Client: The target is a bacterial DUF4258 domain-containing protein.

Target sequence: MQERNIRRDDVKNCIMHGEIIENYPDDFPHPSCLIYGYTINDRSVIHVVVSCNGENVGIITAYFPDSDEFENDLKTRKR

Starting nanobody sequence: QVQLVESGGGLVQAGGSLRLSCAASGSLRIILAMGWYRQAPGKQRELVAAILGSGDTFYADSVKGRFTISRDNAKNTVYLQMNSLKPGDTAVYYCNLLQLTSYGSEHYWGQGTQVTVSS

This is the structural model for those sequences.
Amino acid sequence: MQERNIRRDDVKNCIMHGEIIENYPDDFPHPSCLIYGYTINDRSVIHVVVSCNGENVGIITAYFPDSDEFENDLKTRKR
Amino acid sequence: QVQLVESGGGLVQAGGSLRLSCAASGSLRIILAMGWYRQAPGKQRELVAAILGSGDTFYADSVKGRFTISRDNAKNTVYLQMNSLKPGDTAVYYCNLLQLTSYGSEHYWGQGTQVTVSS
């Protein structure tokens, strides 16, 4: 049985082809956003938080979203 | 609840060094960044240094080359090594934690620690 890992290529795929689902304009040192996308091989949903320092996108973190925190679409936060 | 405990401030002569610590505890989730702000009397609070969840760092121009931010992930603790201190570094230094919660990204602030640099 193989552990689920998020690889660098999965993160790049999510950034290139994913959907911005939240914006965090007050994040430091630069504004950031949450991107919804998929891993390459098994098409698992992942979330990637990125920041923009004007010209470049920086990867802050990536994770598999938890159904405790998100609705079944894995895009809408539970309140 | 999230608690931030700052330590390491004090009085130091110009040219001296101090090391600030900030330990985070409580309801910790996905930490996006930890960092240090400072506020001198009559001035706006400014970001001094940050370390992101990725490990990347940021420094304000006024402290580059003199201050170093680092993190101990096992302790959820961030450090600010402040070298070559100048009277202009005198301020209250505040730790900030930025984490991802069910409401999006949220900031948490420490109580502040005074740093005073005498000439």

Consultant: The structures and binding effects here are all computed estimates, which only experiments could confirm.

Client: The first step is I30M in the binder's CDR1, where isoleucine rests against target Y63. What happens?

Consultant: Predicted affinity decreases, and the model cannot place the variant reliably. A compact, branched side chain may suit that ring better than flexible methionine. The starting design remains the template, the best so far, on which each step builds.

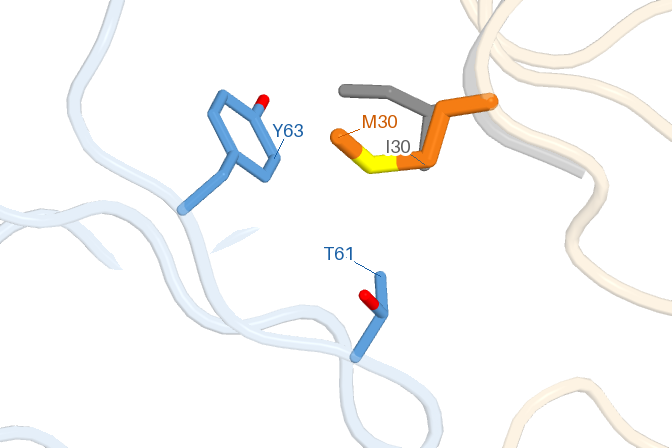
Binder mutation I30M is shown near target T61 and Y63, with the old side chain gray, the new one orange and target residues blue. In every panel, a dashed line is a polar contact in that particular model; only those that persist from model to model count as bonds in the text.

Client: What about G35F+S102G? G35 in CDR1 grazes target F28, and S102 in CDR3 brushes target E69, R77 and K78.

Consultant: The pair is predicted to be deleterious. No dependable structure emerges, so crowding by phenylalanine and a looser loop from glycine are both just possibilities.

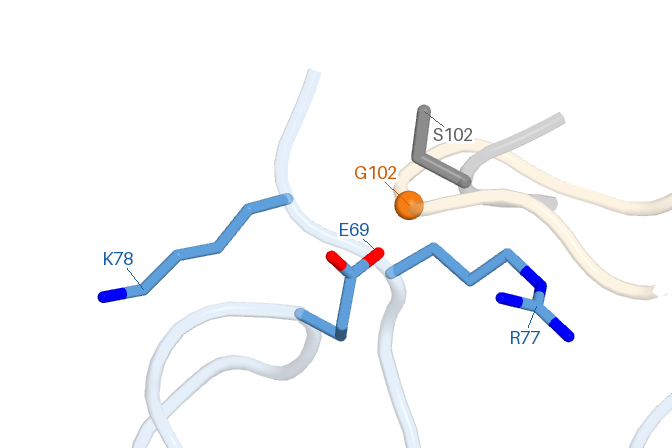
S102G appears near target E69, R77 and K78, with the variant laid onto the earlier design's pose.

Client: And S54G in CDR2? The serine lies against target I60, and their backbones share a hydrogen bond.

Consultant: By the model, this variant is less likely to bind, and its placement is uncertain. Glycine could make the same backbone bond, but its flexibility may make that geometry costlier to hold.

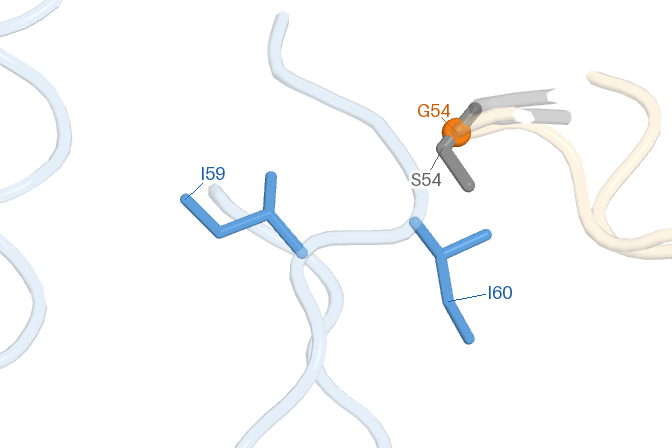
S54G is shown beside target I59 and I60.

Client: L52T changes a CDR2 leucine that contacts target P29. How does it fare?

Consultant: Predicted affinity increases, so L52T enters the template. Threonine still meets P29, and the contacts alone don't explain the gain. Its shorter, beta-branched side chain may support the local backbone better.

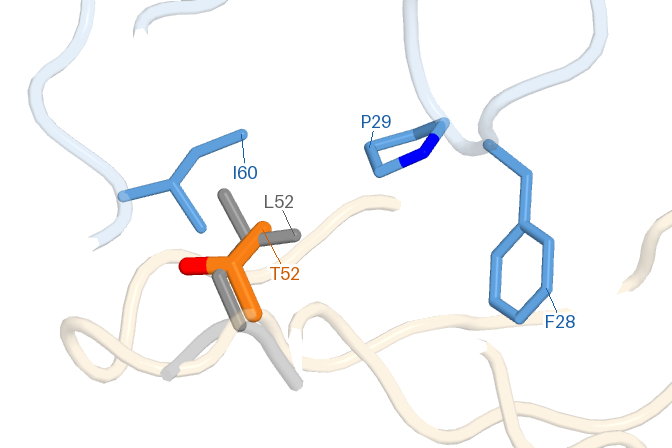
L52T is shown with target F28, P29 and I60.

Client: Next is L98R+S102R in CDR3. L98 leans on target D27 and F28, while S102 skims target R77 and K78.

Consultant: The predicted effect is negative, and the template stays. R98 forms a salt bridge with target D27, and R102 hydrogen-bonds to the backbone of target K78 and R79. However, binder positions 47, 96 and 98 lose their packing against F28, and T52 loses P29. The new polar bonds perhaps fail to repay that lost packing.

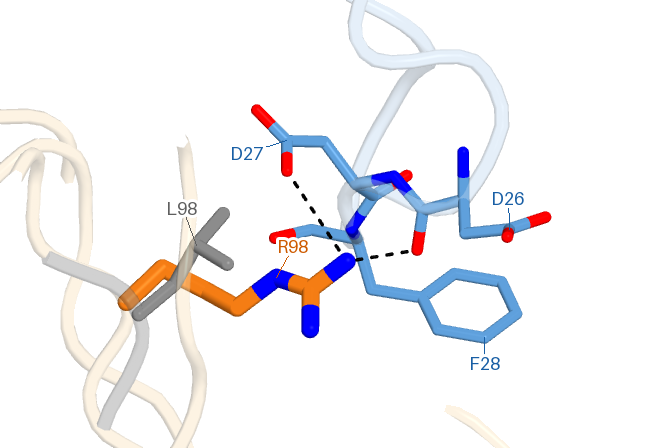
L98R is shown near target D26, D27 and F28.

Client: What does L100F do? This CDR3 leucine nestles against target Y24 and Y63.

Consultant: Predicted affinity decreases sharply. There is no trustworthy complex to inspect, but a rigid, larger ring may not fit where leucine meets the two tyrosines.

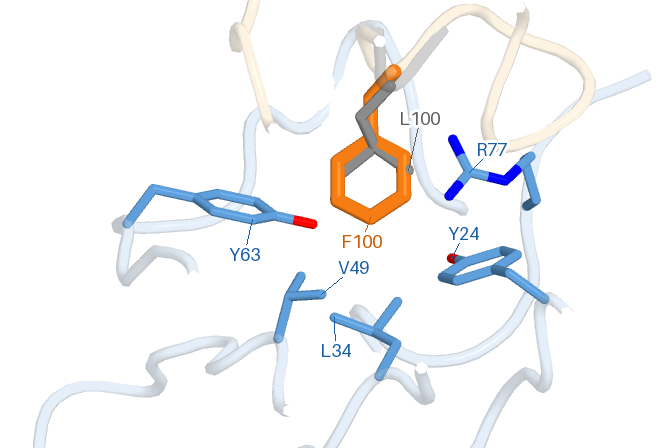
L100F is shown among target Y24, L34, V49, Y63 and R77.

Client: How about N96I+G104I, also in CDR3? N96 contacts target F28, and G104 just reaches target E22, Y24 and R77.

Consultant: That design is far inferior by the score, with no reliable binding geometry. Isoleucine could strain a turn that needs glycine, or crowd the space beside F28; this step cannot separate the two.

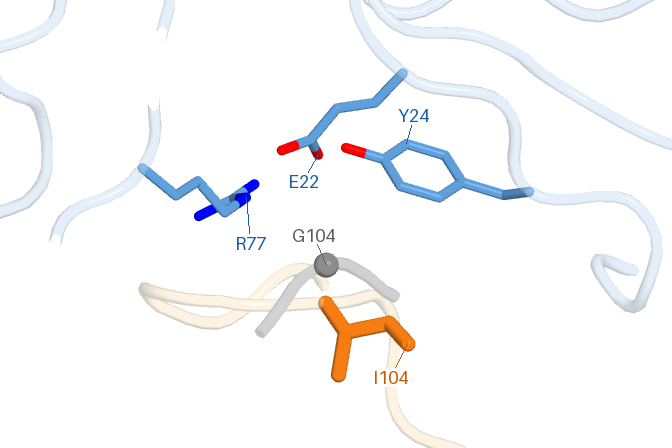
G104I is shown near target E22, Y24 and R77.

Client: In CDR1, A33 sits against target F28. What comes of A33S?

Consultant: It is predicted to be neutral, so the template keeps alanine. Serine retains the contact and adds a hydrogen bond to the F28 backbone. That bond may only offset the cost of taking the hydroxyl out of water.

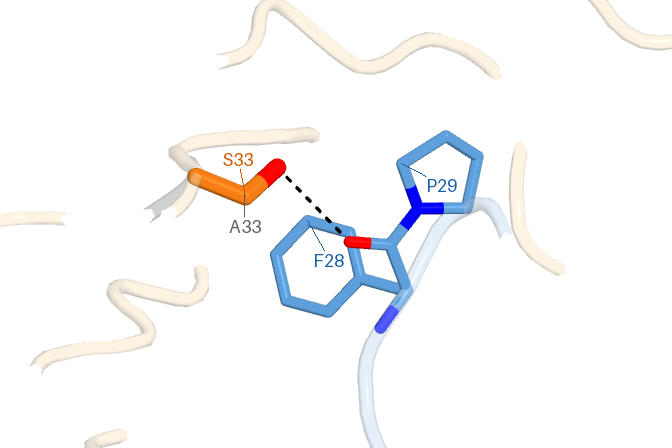
A33S is shown beside target F28 and P29.

Client: And L98I+Y103W? L98 touches target D27 and F28, while Y103 in CDR3 has only glancing contact with target R77.

Consultant: The predicted effect is strongly negative, and the model finds no convincing arrangement. Branching nearer the backbone at 98 or the bulkier ring at 103 might distort CDR3, but neither is isolated.

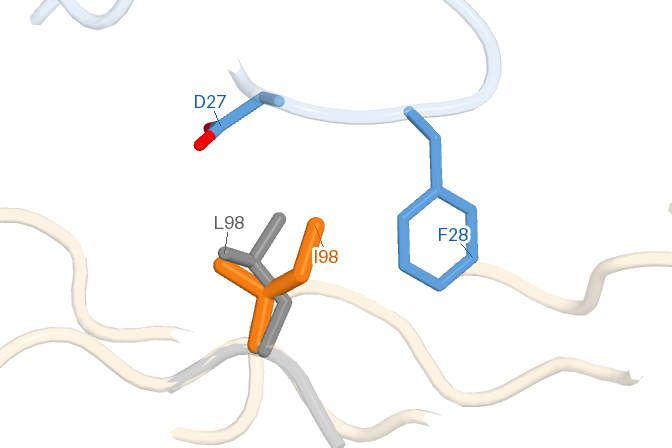
L98I is shown with target D27 and F28.

Client: Take I30T+Y103N. In this template, I30 lies against target T61 and Y63, and Y103 grazes target R77.

Consultant: Predicted affinity decreases, and the new contacts are uncertain. Threonine keeps the branching but offers less nonpolar surface, which could matter against Y63. Y103N may contribute too.

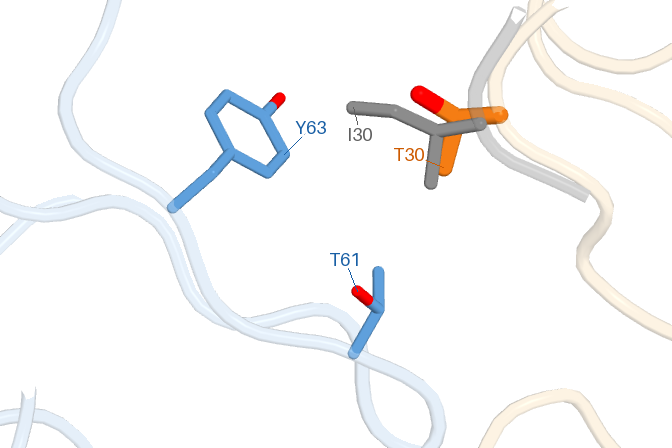
I30T is shown beside target T61 and Y63.

Client: What about L98G, which removes the side chain resting on target D27 and F28?

Consultant: It is predicted to be beneficial and joins L52T in the template. G98 hardly reaches F28, and binder T52 loses its packing with target P29, but binder H107 now contacts and hydrogen-bonds to D27. Clearing space may let that target loop settle against CDR3. This fits the poorer arginine and isoleucine variants, although both carried a second mutation.

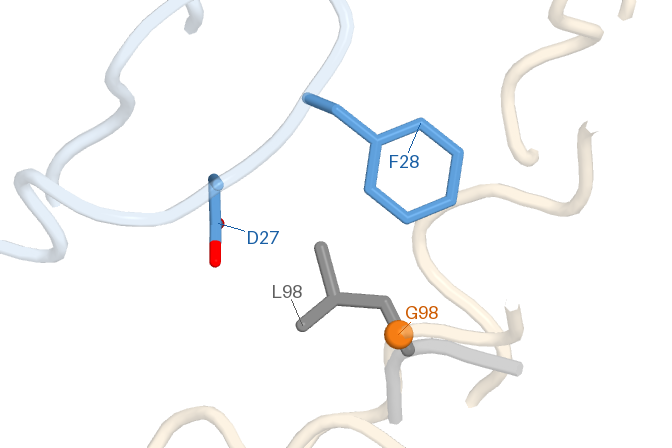
L98G is shown near target D27 and F28.

Client: Then S54R? S54 now hydrogen-bonds to the backbones of target I59 and I60, and presses against I60.

Consultant: By the model, it is much less likely to bind, and no credible complex results. Arginine is probably too long for this close approach to the target strand. Together with S54G, that suggests the site needs both small size and a hydroxyl.

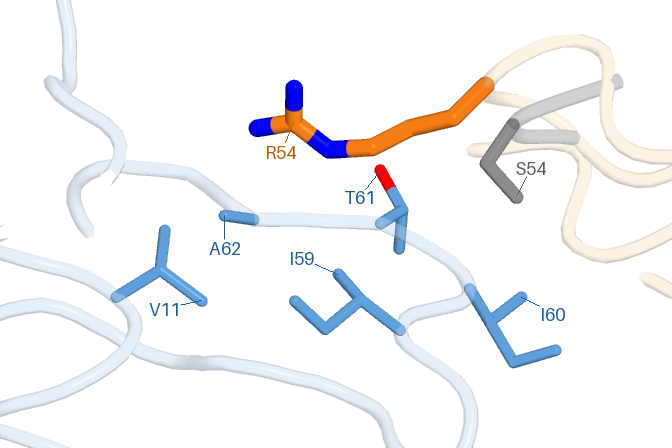
S54R is shown among target V11, I59, I60, T61 and A62.

Client: How does S102R+Y103H do? S102 lightly touches target E69 and R77, and Y103 skims R77.

Consultant: The pair is superior by the score, and both mutations are carried forward. R102 lies against E69 and uses its backbone to hydrogen-bond to R77. H103 stays peripheral, and binder H107 loses a bond to the backbone of target D26. Arginine may suit the acidic E69, though no salt bridge appears. S102R was also in an earlier losing pair, so it cannot take the credit alone.

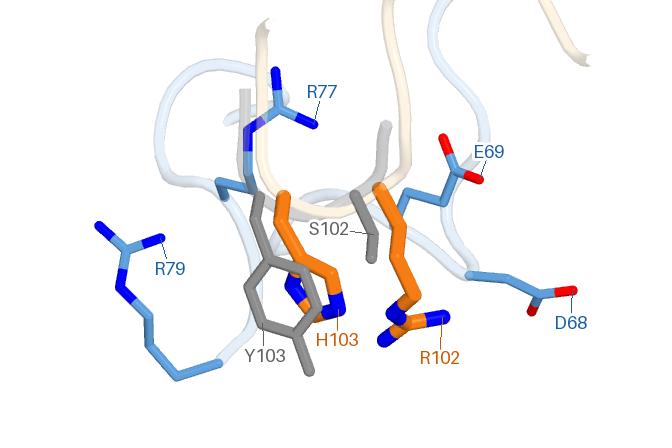
S102R+Y103H is shown near target D68, E69, R77 and R79.

Client: What happens with I30S, where isoleucine still contacts target T61 and Y63?

Consultant: The predicted effect is negative. Serine loses Y63 and scarcely reaches T61, and the backbone bond between binder S54 and target I60 disappears, although binder H107 gains contacts with target D26 and F28. Considering methionine and threonine too, both the shape and the nonpolar bulk of isoleucine seem to matter.

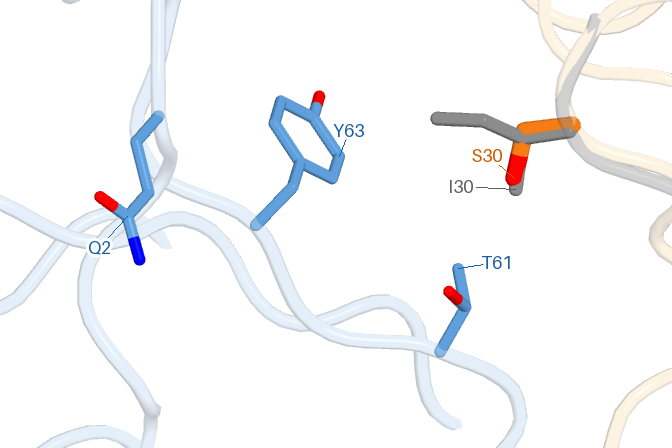
I30S is shown with target Q2, T61 and Y63.

Client: And L100F+S105G? L100 meets target Y24 and Y63; S105 in CDR3 touches Y24 and hydrogen-bonds to target D27.

Consultant: This is predicted to be strongly deleterious, with no dependable structure. Glycine removes the serine hydroxyl, but L100F alone already causes a large drop, so the effect of S105G is unknown.

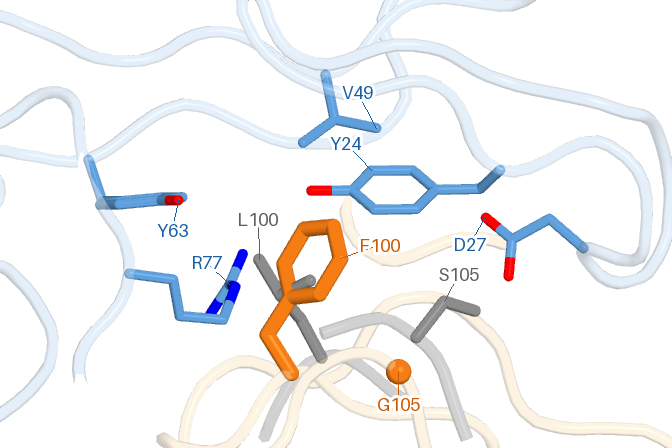
L100F+S105G is shown among target Y24, D27, V49, Y63 and R77.

Client: What about G53A+N96E? G53 in CDR2 brushes target I60, and N96 rests against target F28.

Consultant: Predicted affinity increases, and the template takes both. A53 packs against I60, E96 keeps the F28 contact, and binder H107 gains one with F28, while binder I30 loses target T61. The added methyl may fill a small gap, and glutamate may adjust the fit around F28. Their shares cannot be separated.

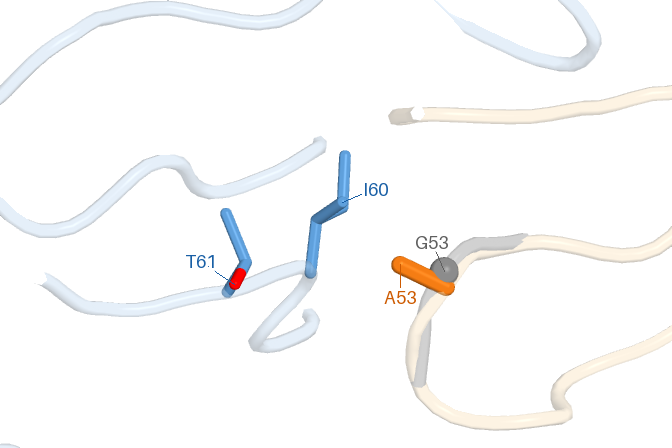
G53A is shown beside target I60 and T61.

Client: How does R102Y+G104L fare? R102 contacts target E69 and bonds through its backbone to target R77; G104 grazes target E22, Y24 and R77.

Consultant: It is far inferior by the score, so the template stands. Y102 loses both interactions and only brushes target R77 and K78, while L104 makes little contact with Y24 and R77. As with G104I, replacing glycine may disturb the loop, but both cases involve another mutation.

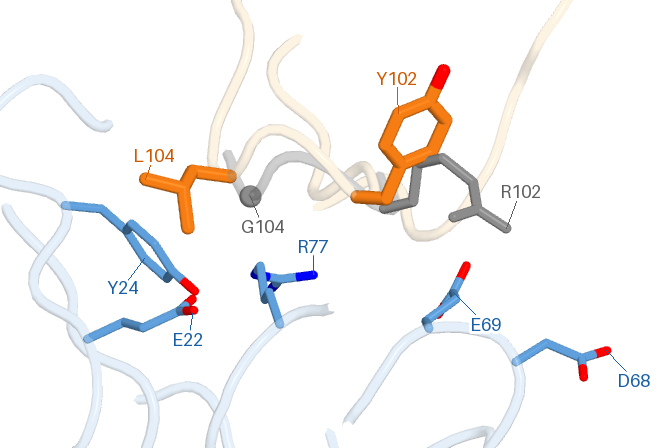
R102Y+G104L is shown near target E22, Y24, D68, E69 and R77.

Client: Which design is best overall?

Consultant: The one carrying L52T+G53A+N96E+L98G+S102R+Y103H. It is far superior to the start by the score, and its interface is predicted with confidence.

Final sequence: QVQLVESGGGLVQAGGSLRLSCAASGSLRIILAMGWYRQAPGKQRELVAAITASGDTFYADSVKGRFTISRDNAKNTVYLQMNSLKPGDTAVYYCELGQLTRHGSEHYWGQGTQVTVSS

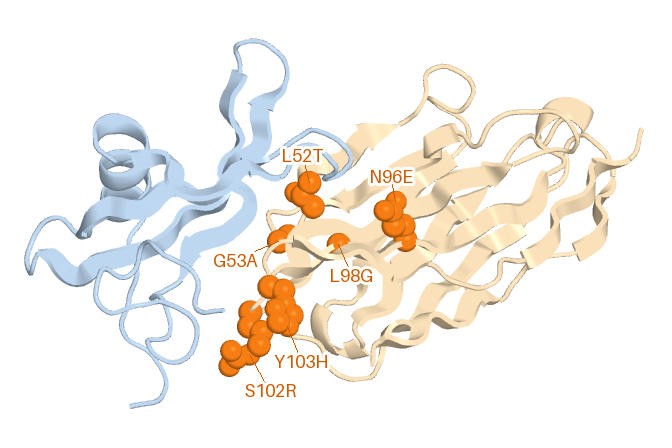
The final complex is shown with the target pale blue, the binder pale orange and side chains that differ from the start as orange spheres.

Client: So what does this target want from a binder?

Consultant: The predictions favor a snug cradle for target F28 and P29, built from binder A33, L47, A50, T52, F58, E96 and H107. Threonine is preferred over leucine at 52. Glycine at 98 appears to leave useful room, with binder S105 and H107 hydrogen-bonding to target D27.

Along the target's strands, they favor aliphatic side chains of matching size: binder I30 against Y63, L100 against Y24 and Y63, and L32 against V49 and I60. Small binder residues suit the closest approach, with A53 touching target I60 and S54 bonding to the backbones of I59 and I60. Binder R29 forms a salt bridge with target E69, which R102 also contacts, and the backbones of T101 and R102 bond to target R77.

The predictions argue against phenylalanine at binder position 100, glycine or arginine at 54, and flexible or small polar replacements at 30. Less certainly, they disfavor bulk at 98 and 104. They give little reason to add a hydrogen bond or salt bridge at the expense of packing around target F28.